# Designing a minibinder for a bacterial helix-turn-helix XRE domain protein

The target is a bacterial helix-turn-helix XRE domain protein: MSGIRSPKELGEALRQKRKAKGLTQTAAGKPVNLVQSKISQIENGTLAIELSTLFRLLAALDLELVVQPRQKHEIKGDEW

The starting binder: MEIEIMLKPYPKGPADTYADQARKNARRLAEAVRKEGPDAAALLAKFFGGTEAIEKELKKLDEEDS

The predicted pose of the binder on its target:
Amino acid sequence: MSGIRSPKELGEALRQKRKAKGLTQTAAGKPVNLVQSKISQIENGTLAIELSTLFRLLAALDLELVVQPRQKHEIKGDEW
Amino acid sequence: MEIEIMLKPYPKGPADTYADQARKNARRLAEAVRKEGPDAAALLAKFFGGTEAIEKELKKLDEEDS
Repeated sequence: MSGIRSPKELGEALRQKRKAKGLTQTAAGKPVNLVQSKISQIENGTLAIELSTLFRLLAALDLELVVQPRQKHEIKGDEW
Repeated sequence: MEIEIMLKPYPKGPADTYADQARKNARRLAEAVRKEGPDAAALLAKFFGGTEAIEKELKKLDEEDS
């Protein structure tokens, strides 16, 4: 996935990262005091995400969120 | 130019708590928004209901750093 541009795409990416770590929604939320239903809402992209909730989930998954310009044109490698 | 979000591994230090990670993530996001300008703010408004939420979180984190 090259980039995230919607809450649904963000939620899907977070779900994939969580599953890669072998965590259930409940297990991912325990260390950061997030209930399973809140994590489900984030992963499904159903509501606007509170920033504190998002950052707690990112911390639980050992992720950082980076904002960058979208690359419309694929890189041809290093010989530009 | 369109803006996108990427999820990258967090470079966790051995002393970082979950709260430390969350705070660093918030600061990195706020810095990225300031660097990328209004296009980044517009993208994030889809997620968080506007740039005011980001500025509020930044102000809160600056207070914690003092």

Every structure and binding outcome here is a computational prediction, not a measurement.

## p.Met6Lys, p.Tyr18Phe, p.Pro38Gly

In the starting binder, our first reference, Met6 touches target Ser2 and Gln68, Tyr18 covers target Pro31, Val32, Ala59 and Ala60, and Pro38 has no lasting contact. What do these swaps do to the interaction?

Nothing notable is predicted. Binder Phe18 covers the same nonpolar patch, suggesting the hydroxyl is dispensable here.

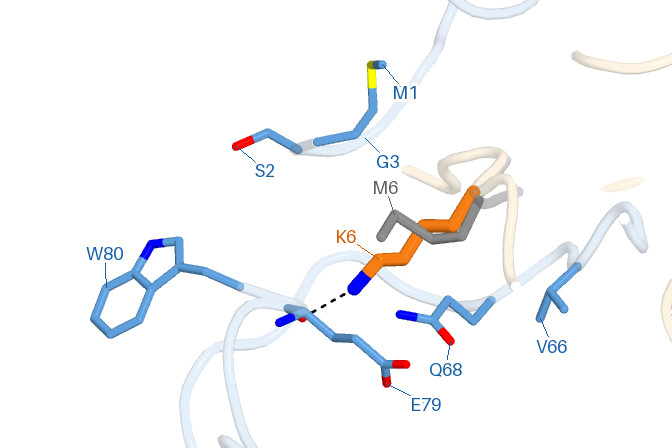
The p.Met6Lys swap, old side chain gray and new orange, with target Ser2, Val66 and Gln68 in blue. Each close-up shows one of several predicted models, with close polar atoms joined by dashes; the description keeps to bonds found in a majority of the models.

## p.Pro9Glu, p.Tyr18Phe, p.Phe47Tyr

Binder Pro9 grazes target Asp62, Tyr18 covers its patch, and Phe47 lies against target Ile4 through Pro7 and Leu10. Is this mutant worth synthesizing for tighter binding?

Probably not; predicted binding is unchanged. Binder Tyr47 hydrogen-bonds to the target's Ser6 backbone but leaves its Ile4, Leu10 and Ile49, perhaps an even trade.

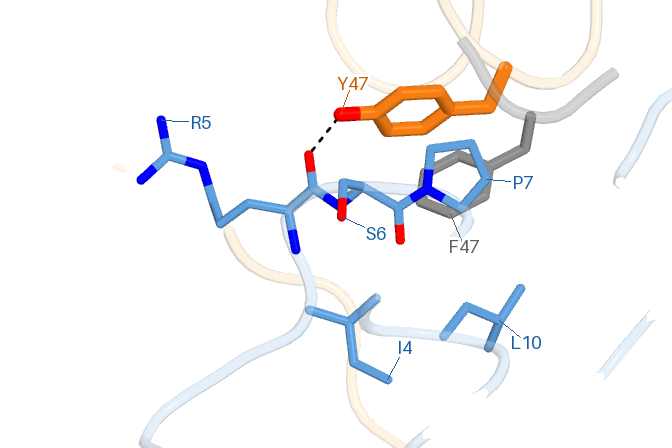
The p.Phe47Tyr swap with target Ile4, Ser6 and Leu10.

## p.Asn25Tyr, p.Glu36Phe, p.Leu43Gln

On the binder's helices, Asn25 meets target Phe55, Leu58 and Glu64, Glu36 meets target Pro69, and Leu43 meets target Arg5. How should we rate these swaps?

Neutral, by prediction. Both new rings reach more of the target, but binder Gln43 loses contact, possibly offsetting them.

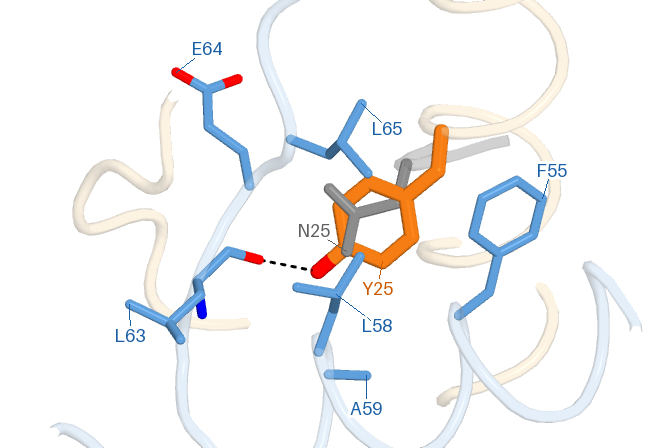
The p.Asn25Tyr swap with target Phe55, Ala59 and Leu63.

## p.Met6Lys, p.Gln21Arg, p.Asn25Gln

Binder Met6 pairs with target Val66, Gln21 touches target Ala59, and Asn25 hydrogen-bonds to the target's Leu63 backbone. Is binding better after these swaps, or not?

Not better; it is modelled as unchanged. Binder Arg21 gains a salt bridge to target Asp62, and Gln25 a hydrogen bond to target Leu65. Such bonds may barely repay the cost of shedding water.

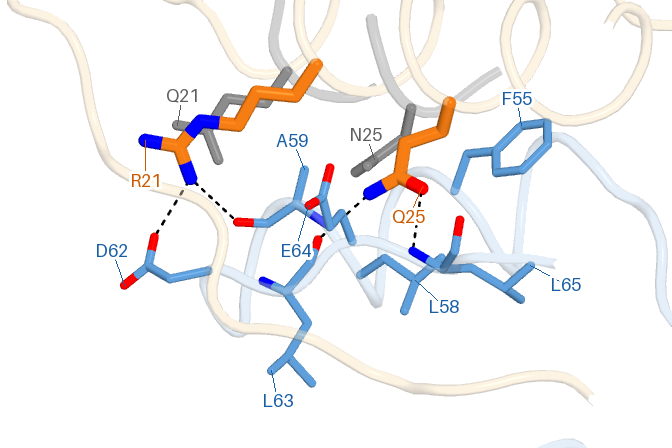
The p.Asn25Gln and p.Gln21Arg swaps with target Ala59, Asp62 and Leu65.

## p.Met1Tyr, p.Lys8Ile, p.Pro9His

Binder Met1 touches target Pro69, Lys8 rests on target Val66, and Pro9 grazes target Asp62. Is this mutant a stronger binder than the reference?

No, it is predicted to be equivalent. Binder Ile8 leans on target Glu64 and His9 bonds to the target's Asp62 backbone, while binder Tyr1 disengages, perhaps cancelling the gains.

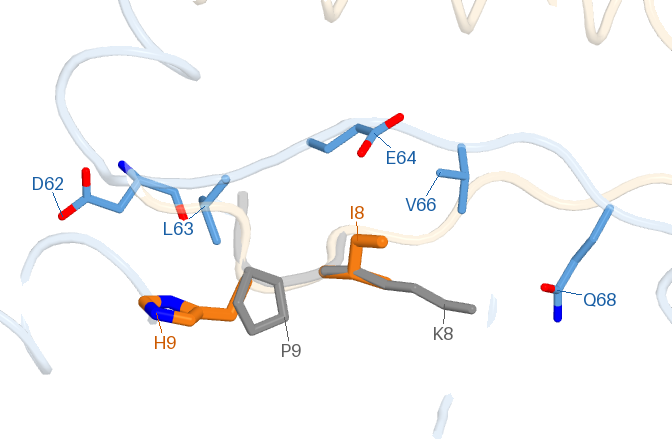
The p.Lys8Ile and p.Pro9His swaps with target Asp62, Glu64 and Val66.

## p.Gln21Val, p.Arg28Lys, p.Glu57Phe

Binder Gln21 touches target Ala59, Arg28 forms a salt bridge with target Glu64, and Glu57 skims target Leu51 and Phe55. What happens to the interaction?

It is expected to hold steady. Lysine preserves the bridge, and binder Phe57 settles against target Ser52 and Phe55 without evident benefit.

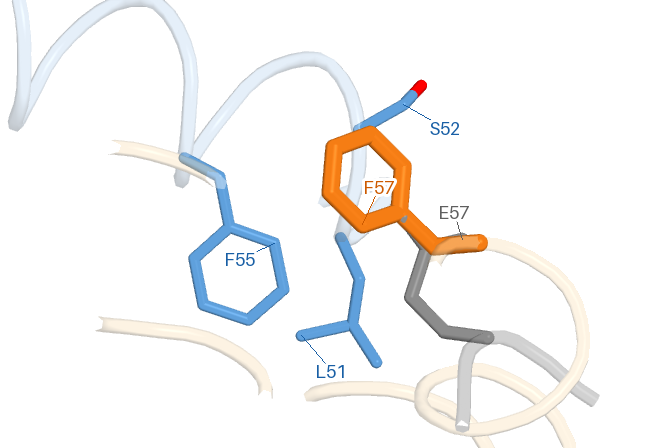
The p.Glu57Phe swap with target Leu51, Ser52 and Phe55.

## p.Ile5Thr, p.Phe47Ile

Binder Ile5 contacts target Ile4 and Leu65, and Phe47 lies along the target's N-terminal loop. Would this mutant be worth making for a tighter grip?

Probably not; computed binding stays level. Binder Thr5, branched like isoleucine, keeps its partners, and Ile47 retains most of the loop, which may suffice.

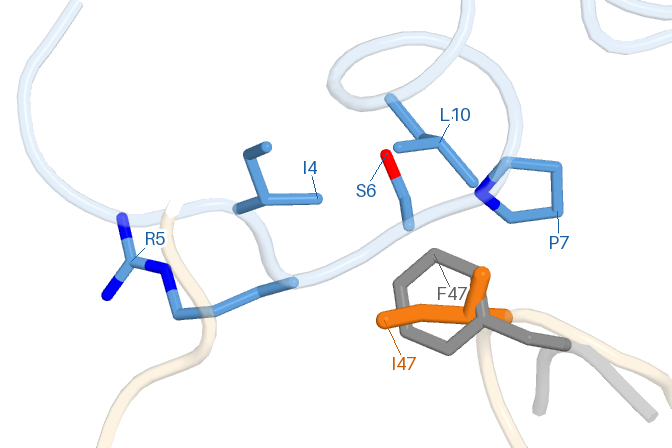
The p.Phe47Ile swap with target Ile4, Arg5 and Pro7.

## p.Glu2Pro, p.Asn25Ile, p.Phe47Arg

Binder Glu2 forms a salt bridge with target Arg70, Asn25 sits against target Phe55 and Leu58, and Phe47 covers the target's N-terminal loop. How do these swaps rate?

Beneficial, the prediction says, and this mutant becomes the reference. Binder Pro2 loses the bridge, Arg47 keeps only target Arg5, and binder Ile25 trades a hydrogen bond for contact with target Ala59. Isoleucine plausibly suits that oily surface, though no swap is isolated.

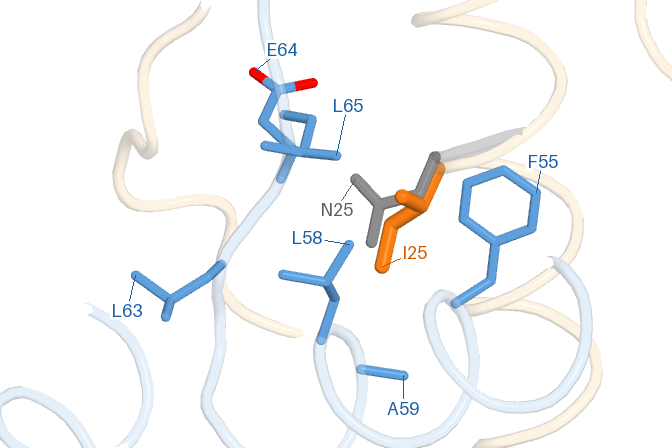
The p.Asn25Ile swap with target Phe55, Leu58 and Ala59.

## p.Met6Val, p.Lys8Ala

On the binder's strand, Met6 pairs with target Val66, while Lys8 pairs with target Glu64 and reaches target Val66 and Gln68. Does binding improve?

No, it is predicted to stay the same. The lysine's side-chain contacts vanish, but both backbone pairings survive and probably matter more.

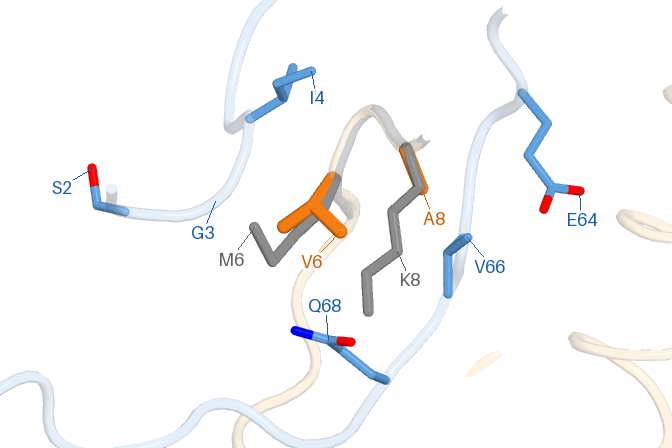
The p.Met6Val and p.Lys8Ala swaps with target Glu64, Val66 and Gln68.

## p.Glu4Asp, p.Ile25Leu, p.Phe48Val

Binder Glu4 hydrogen-bonds to target Gln68, Ile25 rests on target Phe55, and Phe48 touches target Leu10. Is this mutant stronger than the reference?

No, equivalent as modelled. Binder Asp4 exchanges a hydrogen bond for a salt bridge to target Arg70. Binder Leu25 and Val48 appear to be adequate nonpolar substitutes.

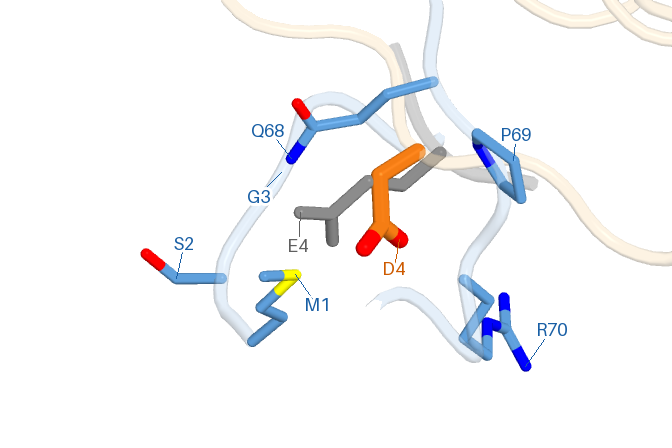
The p.Glu4Asp swap with target Gln68 and Arg70.

## p.Met6Val, p.Lys8Ala, p.Ala53Val

Binder Met6 and Lys8 pair with the target's strand, while Ala53, on the binder's third helix, just brushes target Leu51. What do these swaps do to the interaction?

They are predicted to tighten it greatly, giving a new reference. Binder Val53 presses on target Leu51 and Phe55, and binder Gly49 gains a backbone bond to target Ile49. The strand swaps alone are neutral, so p.Ala53Val makes the difference in this background, probably by filling a hydrophobic gap.

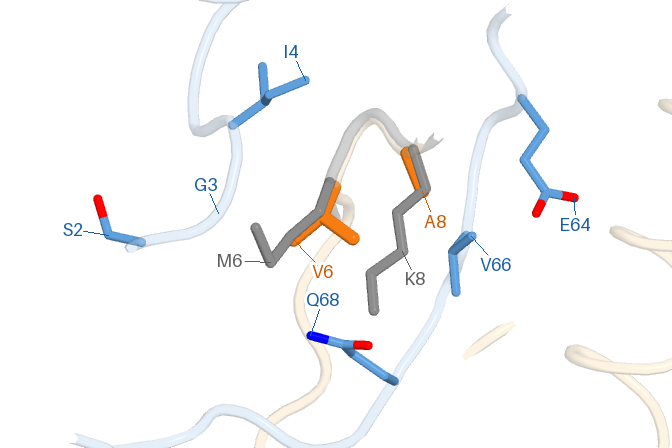
The p.Met6Val and p.Lys8Ala swaps beside target Glu64, Val66 and Gln68.

## p.Tyr18Phe, p.Ala32Tyr, p.Phe48Ala

Binder Tyr18 covers its patch, Ala32 grazes target Val67, and Phe48 now nestles among target Leu10, Ile49, Leu51, Leu54 and Leu65. Is this mutant worth synthesizing?

No, it is expected to bind far worse. Binder Tyr32 reaches target Glu64 through Val67, but binder Ala48 holds nothing. Since p.Tyr18Phe is tolerated earlier, the emptied pocket is the likeliest cause, though the added ring may contribute.

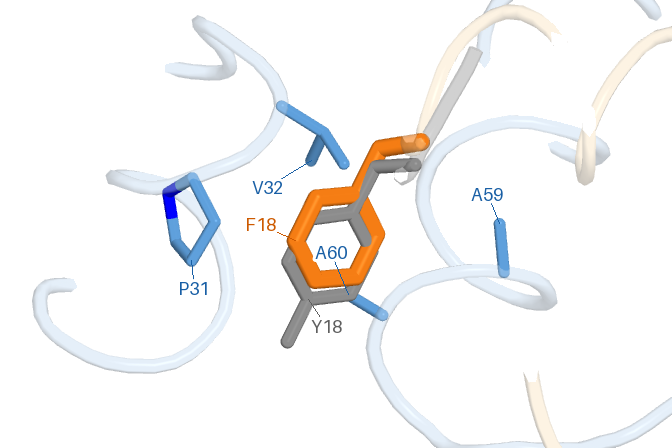
The p.Tyr18Phe swap with target Pro31, Val32, Ala59 and Ala60.

## p.Glu36Leu, p.Gly49Pro

Binder Glu36 touches target Gln68 and Pro69, and loop residue Gly49 makes backbone bonds to target Ile49 and Leu51. How would you rate this pair?

Beneficial, as computed, and both swaps join the reference. Binder Leu36 adds target Val67, while Pro49 lies against target Ala48 through Glu50 and keeps the bond to target Leu51. Extra nonpolar contact or a stiffer loop could be responsible.

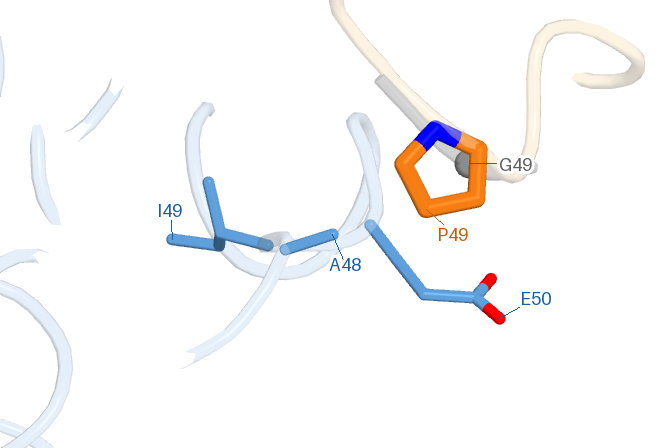
The p.Gly49Pro swap with target Ala48, Ile49 and Glu50.

## p.Tyr10Thr, p.Ala26Glu, p.Leu29Tyr

Binder Tyr10 rests on target Leu63 and Glu64, and binder Ala26 and Leu29 both meet target Phe55. Is binding better after these swaps?

No, it is predicted to be far worse. Most contacts persist, so they explain little. A charge or added bulk beside target Phe55 may be costly.

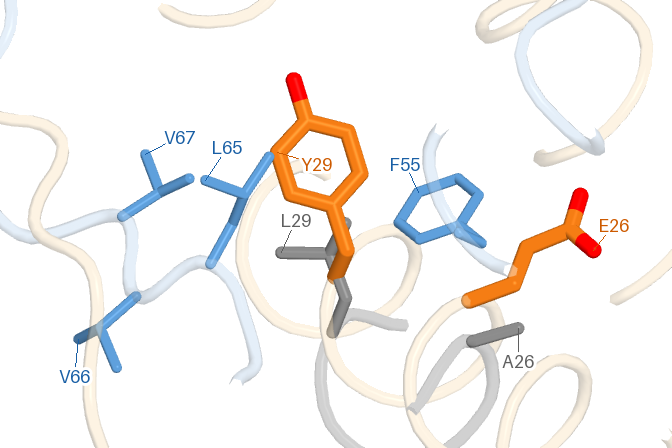
The p.Leu29Tyr and p.Ala26Glu swaps with target Phe55, Leu65 and Val67.

## p.Pro2Val, p.Pro11Asn

In the binder's loops, Pro2 touches target Arg70 and Pro11 touches target Asp62. Does this mutant bind more strongly than the reference?

No, it is modelled as weaker. Binder Val2 keeps its contacts, but Asn11 hardly reaches its partner. The prolines may help hold the strand's ends in shape.

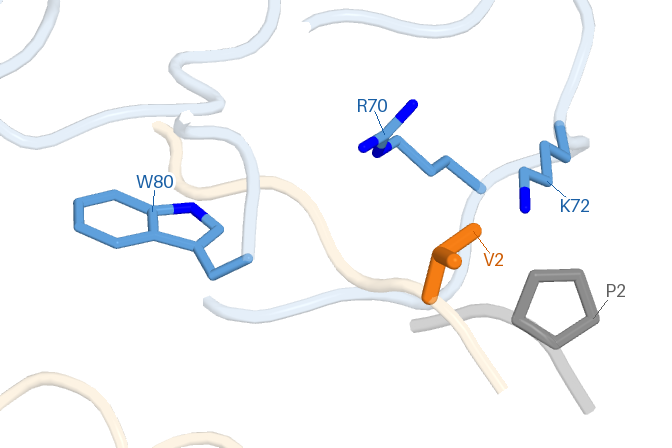
The p.Pro2Val swap with target Arg70, Lys72 and Trp80.

## p.Tyr18Phe, p.Ile25Tyr, p.Val53Glu

Binder Tyr18 covers the patch around target Val32, while binder Ile25 and Val53 both contact target Phe55. What becomes of the interaction?

It loosens greatly in the prediction. Binder Phe18 shifts to target Phe55 and Arg56, binder Tyr25 gains hydrogen bonds, and Glu53 nearly loses contact. Both aromatic residues are tolerated in earlier backgrounds, so suspicion falls on replacing valine with a charge.

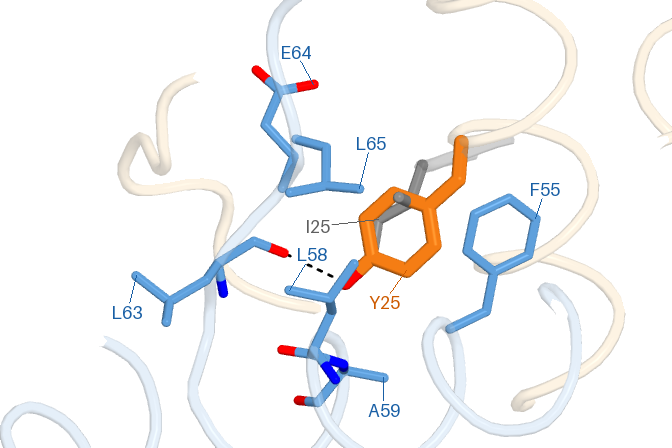
The p.Ile25Tyr swap with target Phe55, Leu58 and Leu63.

## What the target wants

The best design, predicted to bind far better than the start, carries p.Glu2Pro, p.Met6Val, p.Lys8Ala, p.Asn25Ile, p.Glu36Leu, p.Phe47Arg, p.Gly49Pro and p.Ala53Val: MPIEIVLAPYPKGPADTYADQARKIARRLAEAVRKLGPDAAALLAKRFPGTEVIEKELKKLDEEDS

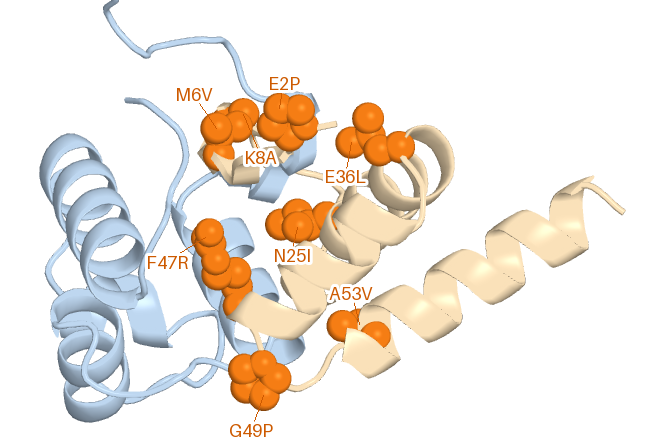
The final complex, target pale blue and binder pale orange, with changed side chains as orange spheres.

The predictions favor a binder strand paired with target Glu64 through Gln68, with latitude in the side chains at binder positions 6 and 8. They favor surrounding target Phe55 with nonpolar binder residues: Ile25 or leucine, Ala26, Leu29 and especially Val53. Binder Phe48 fills a hydrophobic pocket, whereas position 47 accepts varied chemistry. Binder Leu36 and prolines at 2, 11 and 49 are favored too, though only on the evidence of combined swaps.

With the same caveat, the predictions disfavor acidic residues beside target Phe55, alanine at binder position 48, and removing the prolines that flank the strand. Extra polar bonds alone bring no dependable predicted gain.